Biochemist: A single cysteine on a helical face, with alanines, leucines and charged side chains around it, is what stands out on this target, a helix-turn-helix domain protein. What is the binder up against? Here is the target, then the starting nanobody, each numbered straight along its chain.
Target: MNYKEMMALRCAYNHGLKTAETRAAACLYVKLRRAGLLEQLKAQQETPAPTARKKISERANPSDVNQLVNWMTSKYGRQAALARQLGVSACLVERVKNTGTCTQETLSRLKTAQQNIIKLEKKNENKRKRV
Starting nanobody: QVQLQESGGGLVQPGGSLRLSCAASGSLSNILAIGWYRQVPGKERELVATITSSGTTLFADSARGRFTISRGNAKNTVYLQMNNLKPEDTAVYYCWSIGYDDYYIETWGQGTQVTVSS

Modelled complex:
Amino acid sequence: MNYKEMMALRCAYNHGLKTAETRAAACLYVKLRRAGLLEQLKAQQETPAPTARKKISERANPSDVNQLVNWMTSKYGRQAALARQLGVSACLVERVKNTGTCTQETLSRLKTAQQNIIKLEKKNENKRKRV
Amino acid sequence: QVQLQESGGGLVQPGGSLRLSCAASGSLSNILAIGWYRQVPGKERELVATITSSGTTLFADSARGRFTISRGNAKNTVYLQMNNLKPEDTAVYYCWSIGYDDYYIETWGQGTQVTVSS
Repeated sequence: MNYKEMMALRCAYNHGLKTAETRAAACLYVKLRRAGLLEQLKAQQETPAPTARKKISERANPSDVNQLVNWMTSKYGRQAALARQLGVSACLVERVKNTGTCTQETLSRLKTAQQNIIKLEKKNENKRKRV
Repeated sequence: QVQLQESGGGLVQPGGSLRLSCAASGSLSNILAIGWYRQVPGKERELVATITSSGTTLFADSARGRFTISRGNAKNTVYLQMNNLKPEDTAVYYCWSIGYDDYYIETWGQGTQVTVSS
């Protein structure tokens, strides 16, 4: 587990996603913080830091972002699944949920992850019906 | 359930070296970090060194530059190489891990005594 992954899982834990994995990452965070080791872990994180892609990036249409947010919040667990699919922090996904804004690049990545999650949900539903 | 067993402690002169071993068994695929705490009598346990599941090594200020931490080939053994030992390093050293299964799991070994004395 690197710094970025730990912080993503801790953020998910703090926002109510109480799984064994998020709890363990939150506990690891506390242990490393108390020992003063967070900066060592952060410094060993390979680049990129979140890229400063803002210079050319265009903001996504707010209506399209709101559609994604409505889908994400209509079923428990979709928000965490998006974060895992993209390998991004749960805080990024939470920020998009709370602000209703992101770059077009970010929206496109979120929509790709959404389609993968929808396919997985349909696959699991079909397996139940067959049994 | 992870189980941890330490070995390699003992008596050593100041400036000497010791290598501690921690053998881990059980469900090892979900370990997030494994490492070493130490405890001086009358004090709280302190984290000395740890290695994460990604292979990142982290050291307390008191250990940095003197100690190294590594995993064995099968990733079920963790070593703490302690060099240039000082009387202040005298403590019980505990192997420690944090991971998850259906629950988060924090596991402690039994401890091994390290004594640095002339």

Structural biologist: That cysteine is Cys27. In the starting model, the binder's Ile98 and Tyr104, both in CDR3, pack on it. Tyr100 covers target Ala20, Glu21 and Ala24, while Trp96 and Glu106 meet Lys31. CDR2 reaches the other end: Leu58 sits among Leu32, Leu37, Gln40 and Leu41, and Thr52, Ser53 and Ser54 hydrogen-bond to the backbone of Met1. All of this is computed: the structures and every binding outcome we discuss come from a model, not from a measurement.

Biochemist: First round: S54R in CDR2 with Y104I in CDR3. Explain what the pair does to binding.

Structural biologist: It is predicted to enhance binding, so both mutations enter the template. Ser54 touches only Met1. Arg54 gives up that hydrogen bond but packs on Met1 and Asn2 and forms a salt bridge with Glu5. Ile104 keeps Ala24 and Cys27 and loses Arg23. The new charge pairing is a plausible reason, though the two changes arrive together.

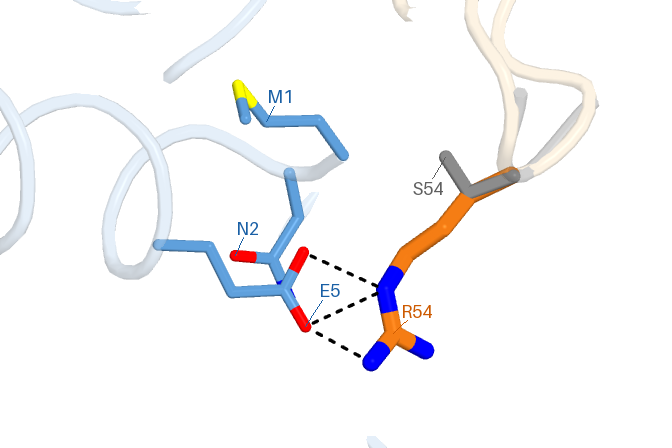
S54R, with the old side chain in gray, the new one in orange and target residues Met1, Asn2 and Glu5 in blue; the old binder is laid onto the new pose. In every panel, a dashed line is a polar contact in that particular model; the text counts only contacts that most of the models share.

Biochemist: Would ordering R54S plus Y100L, in CDR2 and CDR3, give me a better binder than I have now?

Structural biologist: No, a far worse one is expected, and the template stands. Arg54 holds Glu5 and Tyr100 packs on Ala20, Glu21 and Ala24, but the variant yields no pose the model trusts, so there are no new contacts to read. The starting design has Ser54 and still gives a pose, so serine alone is an unlikely culprit. Beyond that, the pair can't be separated.

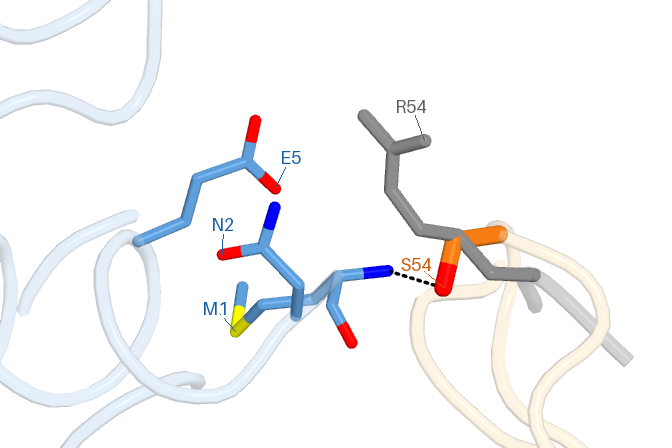
R54S, shown with target residues Met1, Asn2 and Glu5.

Biochemist: Claim: the variant with L58N in CDR2 and I98N in CDR3 is a better binder than the template. Agree or disagree?

Structural biologist: Disagree; it is predicted to bind far worse, and the template is unchanged. Leu58 nestles among Leu32, Leu37, Gln40 and Leu41, and Ile98 packs on Cys27. With asparagine at both positions, the model finds no reliable pose. My inference is that polar amides pay too much to be buried against such greasy surfaces.

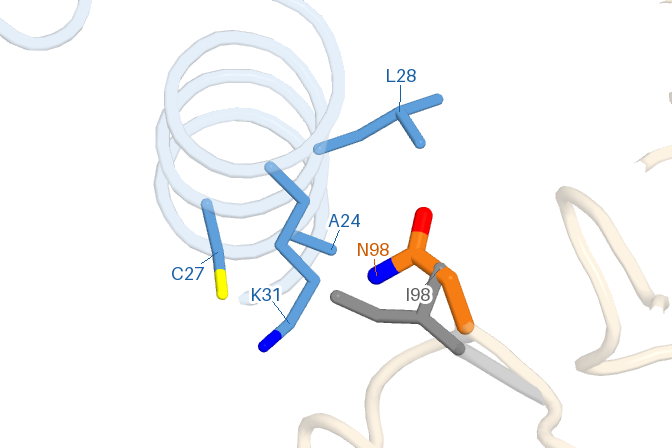
I98N, with the variant laid onto the earlier design's pose, beside target residues Ala24, Cys27, Leu28 and Lys31.

Biochemist: Next, F59H at the end of CDR2 and G99S in CDR3. In terms of binding, an improvement or a regression?

Structural biologist: A large regression, by prediction, so neither is kept. The contacts don't explain it. Phe59 bonds to Gln40 through its own backbone, which histidine also has, and Gly99 only grazes Ala24. The variant's placement is too uncertain to show what goes wrong.

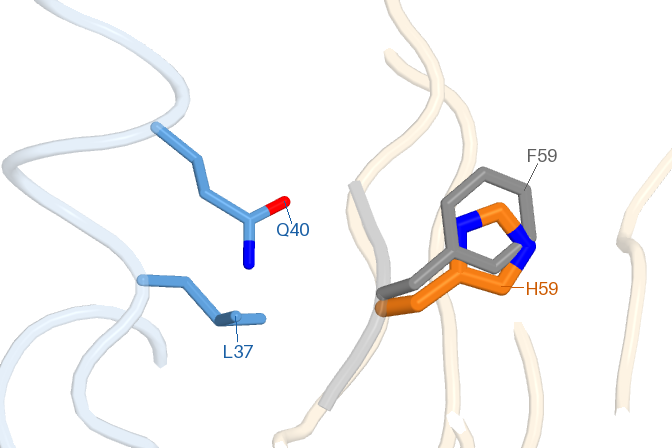
F59H, shown with target residues Leu37 and Gln40.

Biochemist: Explain what S53K, in CDR2, and I98F, in CDR3, do to binding together.

Structural biologist: They are predicted to impair it, and the template stays put. Lys53 loses serine's hydrogen bond to the Met1 backbone and just brushes that residue. Phe98 keeps Cys27 and adds Ala24, Leu28 and Lys31, while Ile104 gains Arg23 and Leu32 of the binder loses Ala24. So more contact at 98 doesn't bring a better prediction; the lost hydrogen bond may be part of the reason.

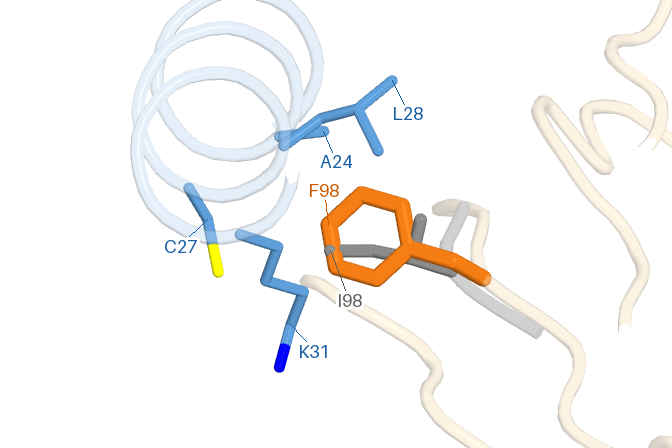
I98F, shown with target residues Ala24, Cys27, Leu28 and Lys31.

Biochemist: Would ordering T56N in CDR2 with I104Q in CDR3 give me a better binder than I have now?

Structural biologist: Yes, a better binder is predicted, and both mutations join the template. Asn56 keeps threonine's packing on Leu41 and Gln44 and adds a hydrogen bond to Gln44. Gln104 has no steady contact, whereas Ile104 packs on Ala24 and Cys27. Nearby, Ile98 picks up Ala24, Ile105 picks up Arg23 and Ala24, and Tyr100 lets go of Ala24. The Asn56 hydrogen bond is a reasonable explanation, but not an isolated one.

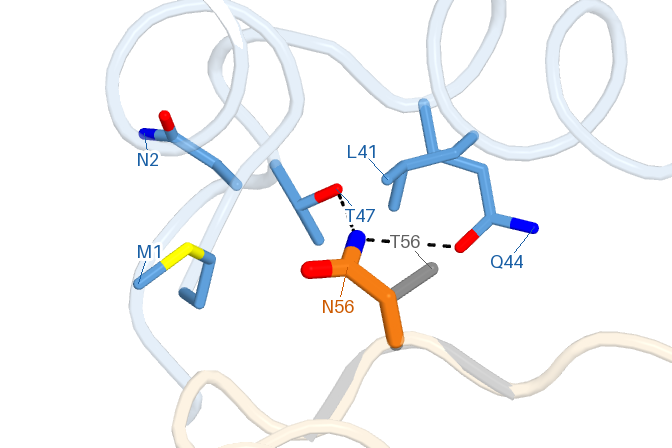
T56N, with the old binder laid onto the new pose, beside target residues Leu41, Gln44 and Thr47.

Biochemist: Claim: W96R plus I98M, both in CDR3, makes a better binder than the template. Agree or disagree?

Structural biologist: Disagree; it is expected to bind far worse, and the template holds. Trp96 packs on Lys31, and Ile98 on Ala24, Cys27 and Leu28. The variant has no dependable pose. Arginine would bring a positive charge towards the positive Lys31, so repulsion is a fair inference, but I98M may contribute too.

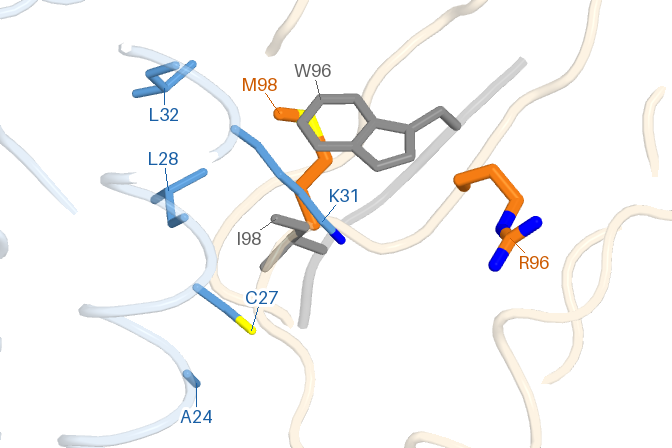
W96R and I98M, shown with target residues Ala24, Cys27, Leu28 and Lys31.

Biochemist: Now A33I in CDR1 and I105E in CDR3. Improvement or regression over the template?

Structural biologist: A regression, and a large one by prediction; neither mutation is adopted. Ala33 packs on Leu28, and Ile105 on Arg23, Ala24 and Cys27. The variant can't be placed with confidence. A charged glutamate suits Ala24 and Cys27 poorly, though Arg23 might welcome it, so I hold that reason loosely.

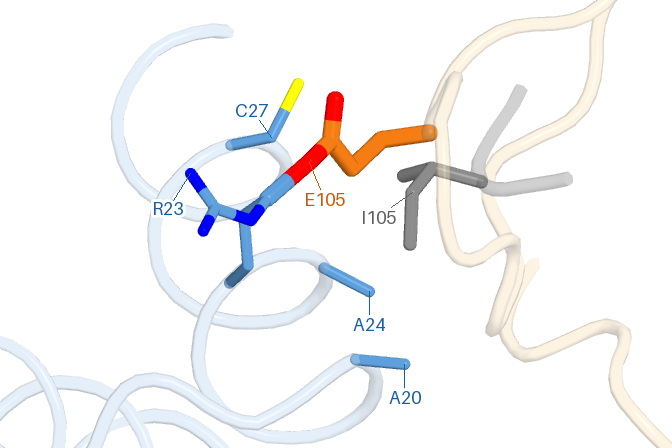
I105E, shown with target residues Ala20, Arg23, Ala24 and Cys27.

Biochemist: Explain what T50L and N56T, both in CDR2, do to binding.

Structural biologist: They are predicted to impair it severely, so the template keeps Thr50 and Asn56. Asn56 packs on Leu41 and Gln44 and hydrogen-bonds to Gln44; Thr50 merely skims Leu32. No trustworthy pose emerges. Earlier templates carry Thr56 and do give poses, so suspicion leans towards Leu50, but the contacts don't show why.

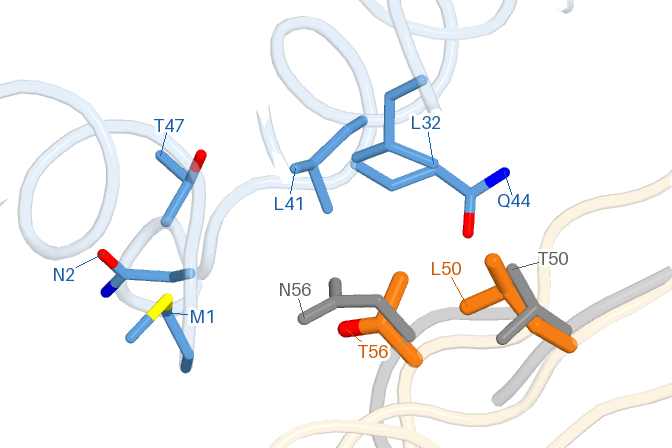
T50L and N56T, shown with target residues Leu32, Leu41 and Gln44.

Biochemist: Would ordering R54K with N56K, again in CDR2, give me a better binder than I have now?

Structural biologist: No, an equivalent one is predicted, and the template stays as it is. Lys54 keeps the salt bridge with Glu5 and the packing on Met1 and Asn2. Lys56 still packs on Leu41 and Gln44, swaps asparagine's hydrogen bond for one to the Gln44 backbone, and adds a salt bridge with Glu46. Thr52 also packs on Met1. Keeping a positive charge at 54 probably helps the pair hold level.

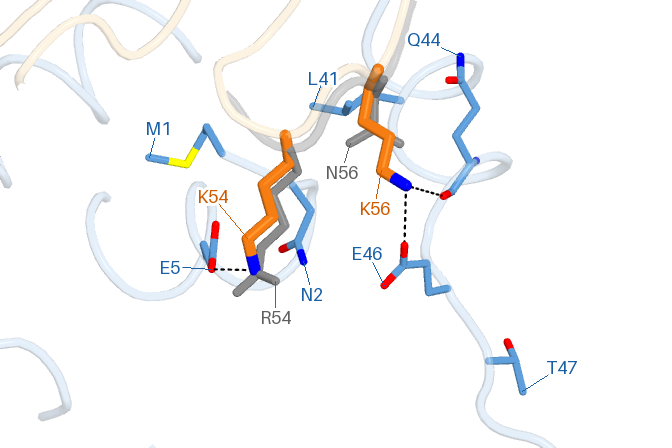
R54K and N56K, shown with target residues Met1, Glu5, Gln44 and Glu46.

Biochemist: Claim: R54N in CDR2 with D102M in CDR3 gives a better binder than the template. Agree or disagree?

Structural biologist: Disagree; it is predicted to bind worse, and the template is retained. Asn54 packs on Met1 and hydrogen-bonds to its backbone, but loses Asn2 and the salt bridge with Glu5. Asp102 hardly meets Ala20, and Met102 has no lasting contact. Losing the charge pairing is the likelier reason, with D102M not ruled out.

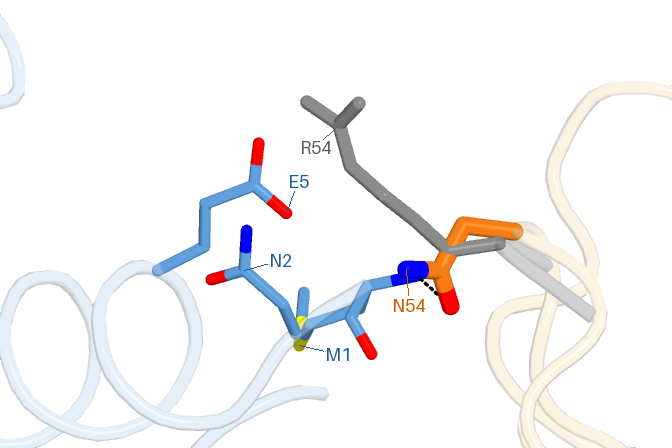
R54N, shown with target residues Met1, Asn2 and Glu5.

Biochemist: Then N56T in CDR2 and Y100A in CDR3. In terms of binding, an improvement or a regression?

Structural biologist: A regression, by prediction, so Asn56 and Tyr100 remain. Thr56 still packs on Leu41 and Gln44 but loses the hydrogen bond to Gln44. Ala100 still touches Ala20 and Glu21, with a much smaller side chain. Less hydrogen bonding and less surface would both fit, and the pair doesn't tell them apart.

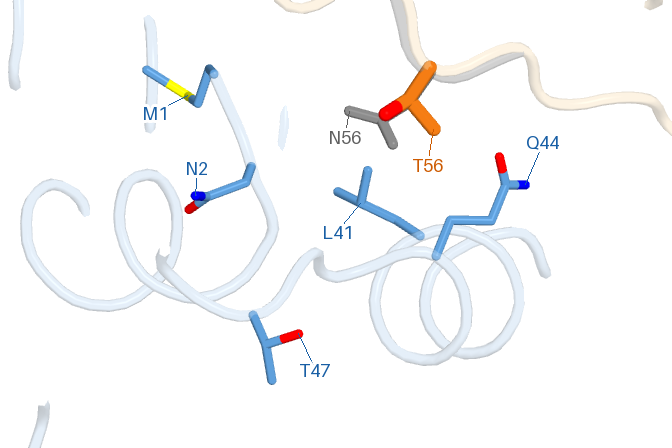
N56T, shown with target residues Leu41, Gln44 and Thr47.

Biochemist: Explain what D102N and Q104I, both in CDR3, do to binding.

Structural biologist: They are predicted to enhance it, and both go into the template. Asn102 grazes Ala20 just as aspartate does. Gln104 has no steady contact, while Ile104 packs on Arg23, Ala24 and Cys27. Tyr100 regains Ala24; Ile98 gives it up, and Ile105 loses Arg23 and Ala24. A greasy side chain against Ala24 and Cys27 is the plausible gain, though D102N comes along with it.

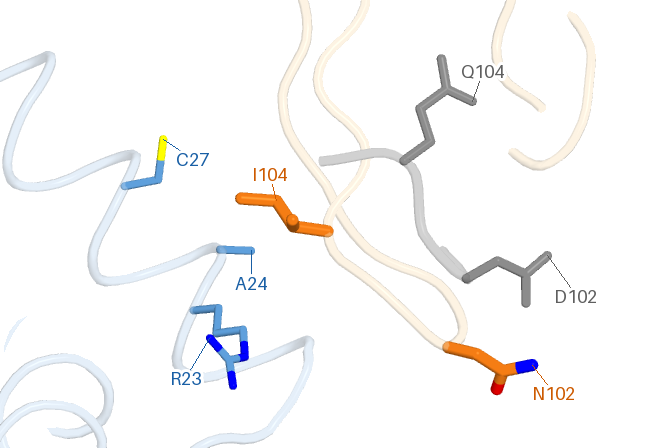
D102N and Q104I, with the old binder laid onto the new pose, beside target residues Arg23, Ala24 and Cys27.

Biochemist: Would ordering R54W in CDR2 with Y100R in CDR3 give me a better binder than I have now?

Structural biologist: No, a far worse one is predicted, and the template is kept. Trp54 packs on Met1 and hydrogen-bonds to Glu5, but loses the salt bridge and Asn2. Arg100 gains a salt bridge with Glu21 but loses Ala24. Elsewhere, Ile98 gains Ala24 and Ile105 gains Arg23 and Ala24, while Leu58 loses Leu37 and Ile104 loses Ala24 and Cys27. Perhaps the new polar bonds don't repay the disturbed hydrophobic packing.

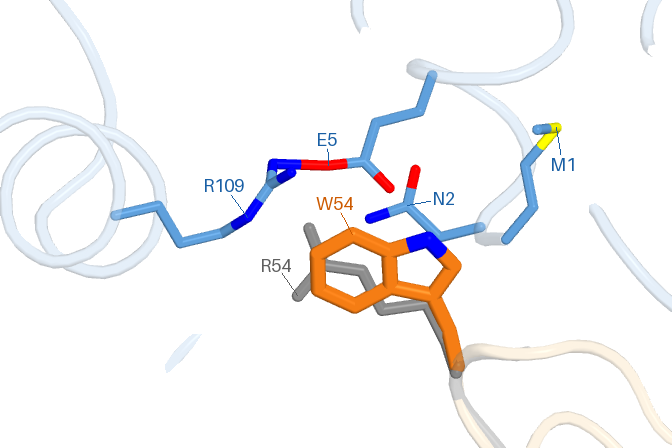
R54W, with the old binder laid onto the new pose, beside target residues Met1, Asn2 and Glu5.

Biochemist: Claim: R54N in CDR2 plus G99W in CDR3 is a better binder than the template. Agree or disagree?

Structural biologist: Disagree; it is predicted to bind far worse, and the template stands. Asn54 packs on Met1 and Asn2 and hydrogen-bonds to the Met1 backbone, but the salt bridge with Glu5 is gone. Trp99 only skims Ala24, as glycine does, and Ile104 loses Cys27. A bulky ring in place of glycine may disturb the loop, but the contacts don't prove it.

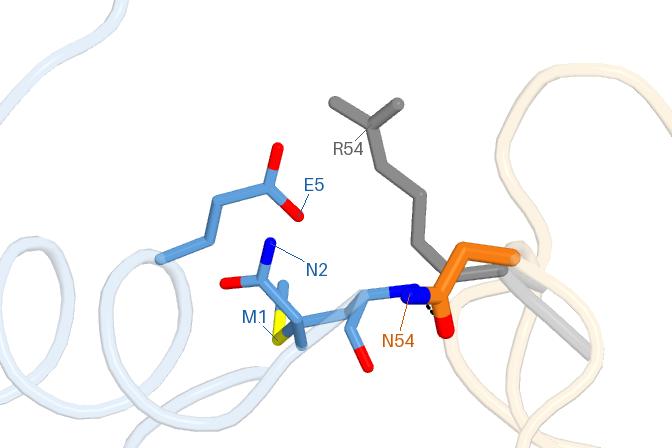
R54N, shown with target residues Met1, Asn2 and Glu5.

Biochemist: So which design comes out on top?

Structural biologist: The one carrying S54R, T56N, D102N and Y104I, predicted to bind far better than the start.
Final nanobody: QVQLQESGGGLVQPGGSLRLSCAASGSLSNILAIGWYRQVPGKERELVATITSRGNTLFADSARGRFTISRGNAKNTVYLQMNNLKPEDTAVYYCWSIGYDNYIIETWGQGTQVTVSS

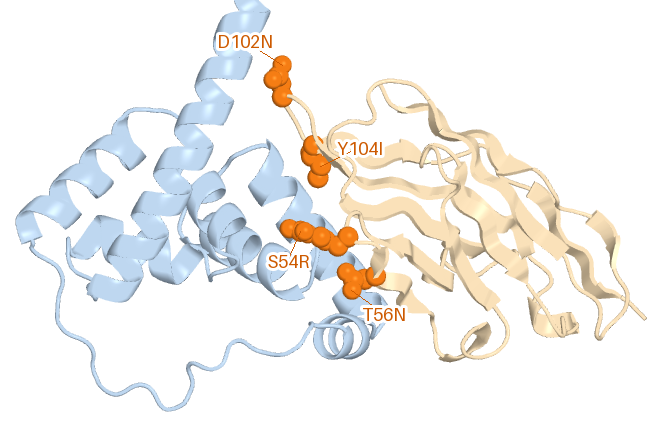
The whole final complex, target in pale blue and binder in pale orange, with the side chains that differ from the start as orange spheres.

Biochemist: What does this target want from a binder, then?

Structural biologist: The predictions favor a positive charge at 54, facing Glu5: arginine is in the final design and lysine holds level, while asparagine and tryptophan appear only in losing pairs. At 56 they favor a side chain that hydrogen-bonds to Gln44, as asparagine does; lysine also serves. Ser53 is best left small and polar beside Met1.

The middle wants grease. Leu58 and Ile98 fill it, and asparagine at both is predicted to be ruinous; phenylalanine and methionine at 98 also sit in losing pairs. Isoleucine at 104 fits Ala24 and Cys27, though glutamine there also features in one winning pair, so that preference is softer. Tyr100 looks worth keeping, since leucine, alanine and arginine all come with losses.

Near Lys31, keep Trp96 and the salt bridge from Glu106, and avoid adding positive charge. Be wary of changing Ala33, Thr50, Phe59, Gly99 or Ile105. Every round changes two residues at once, so these are leanings to test singly, not verdicts.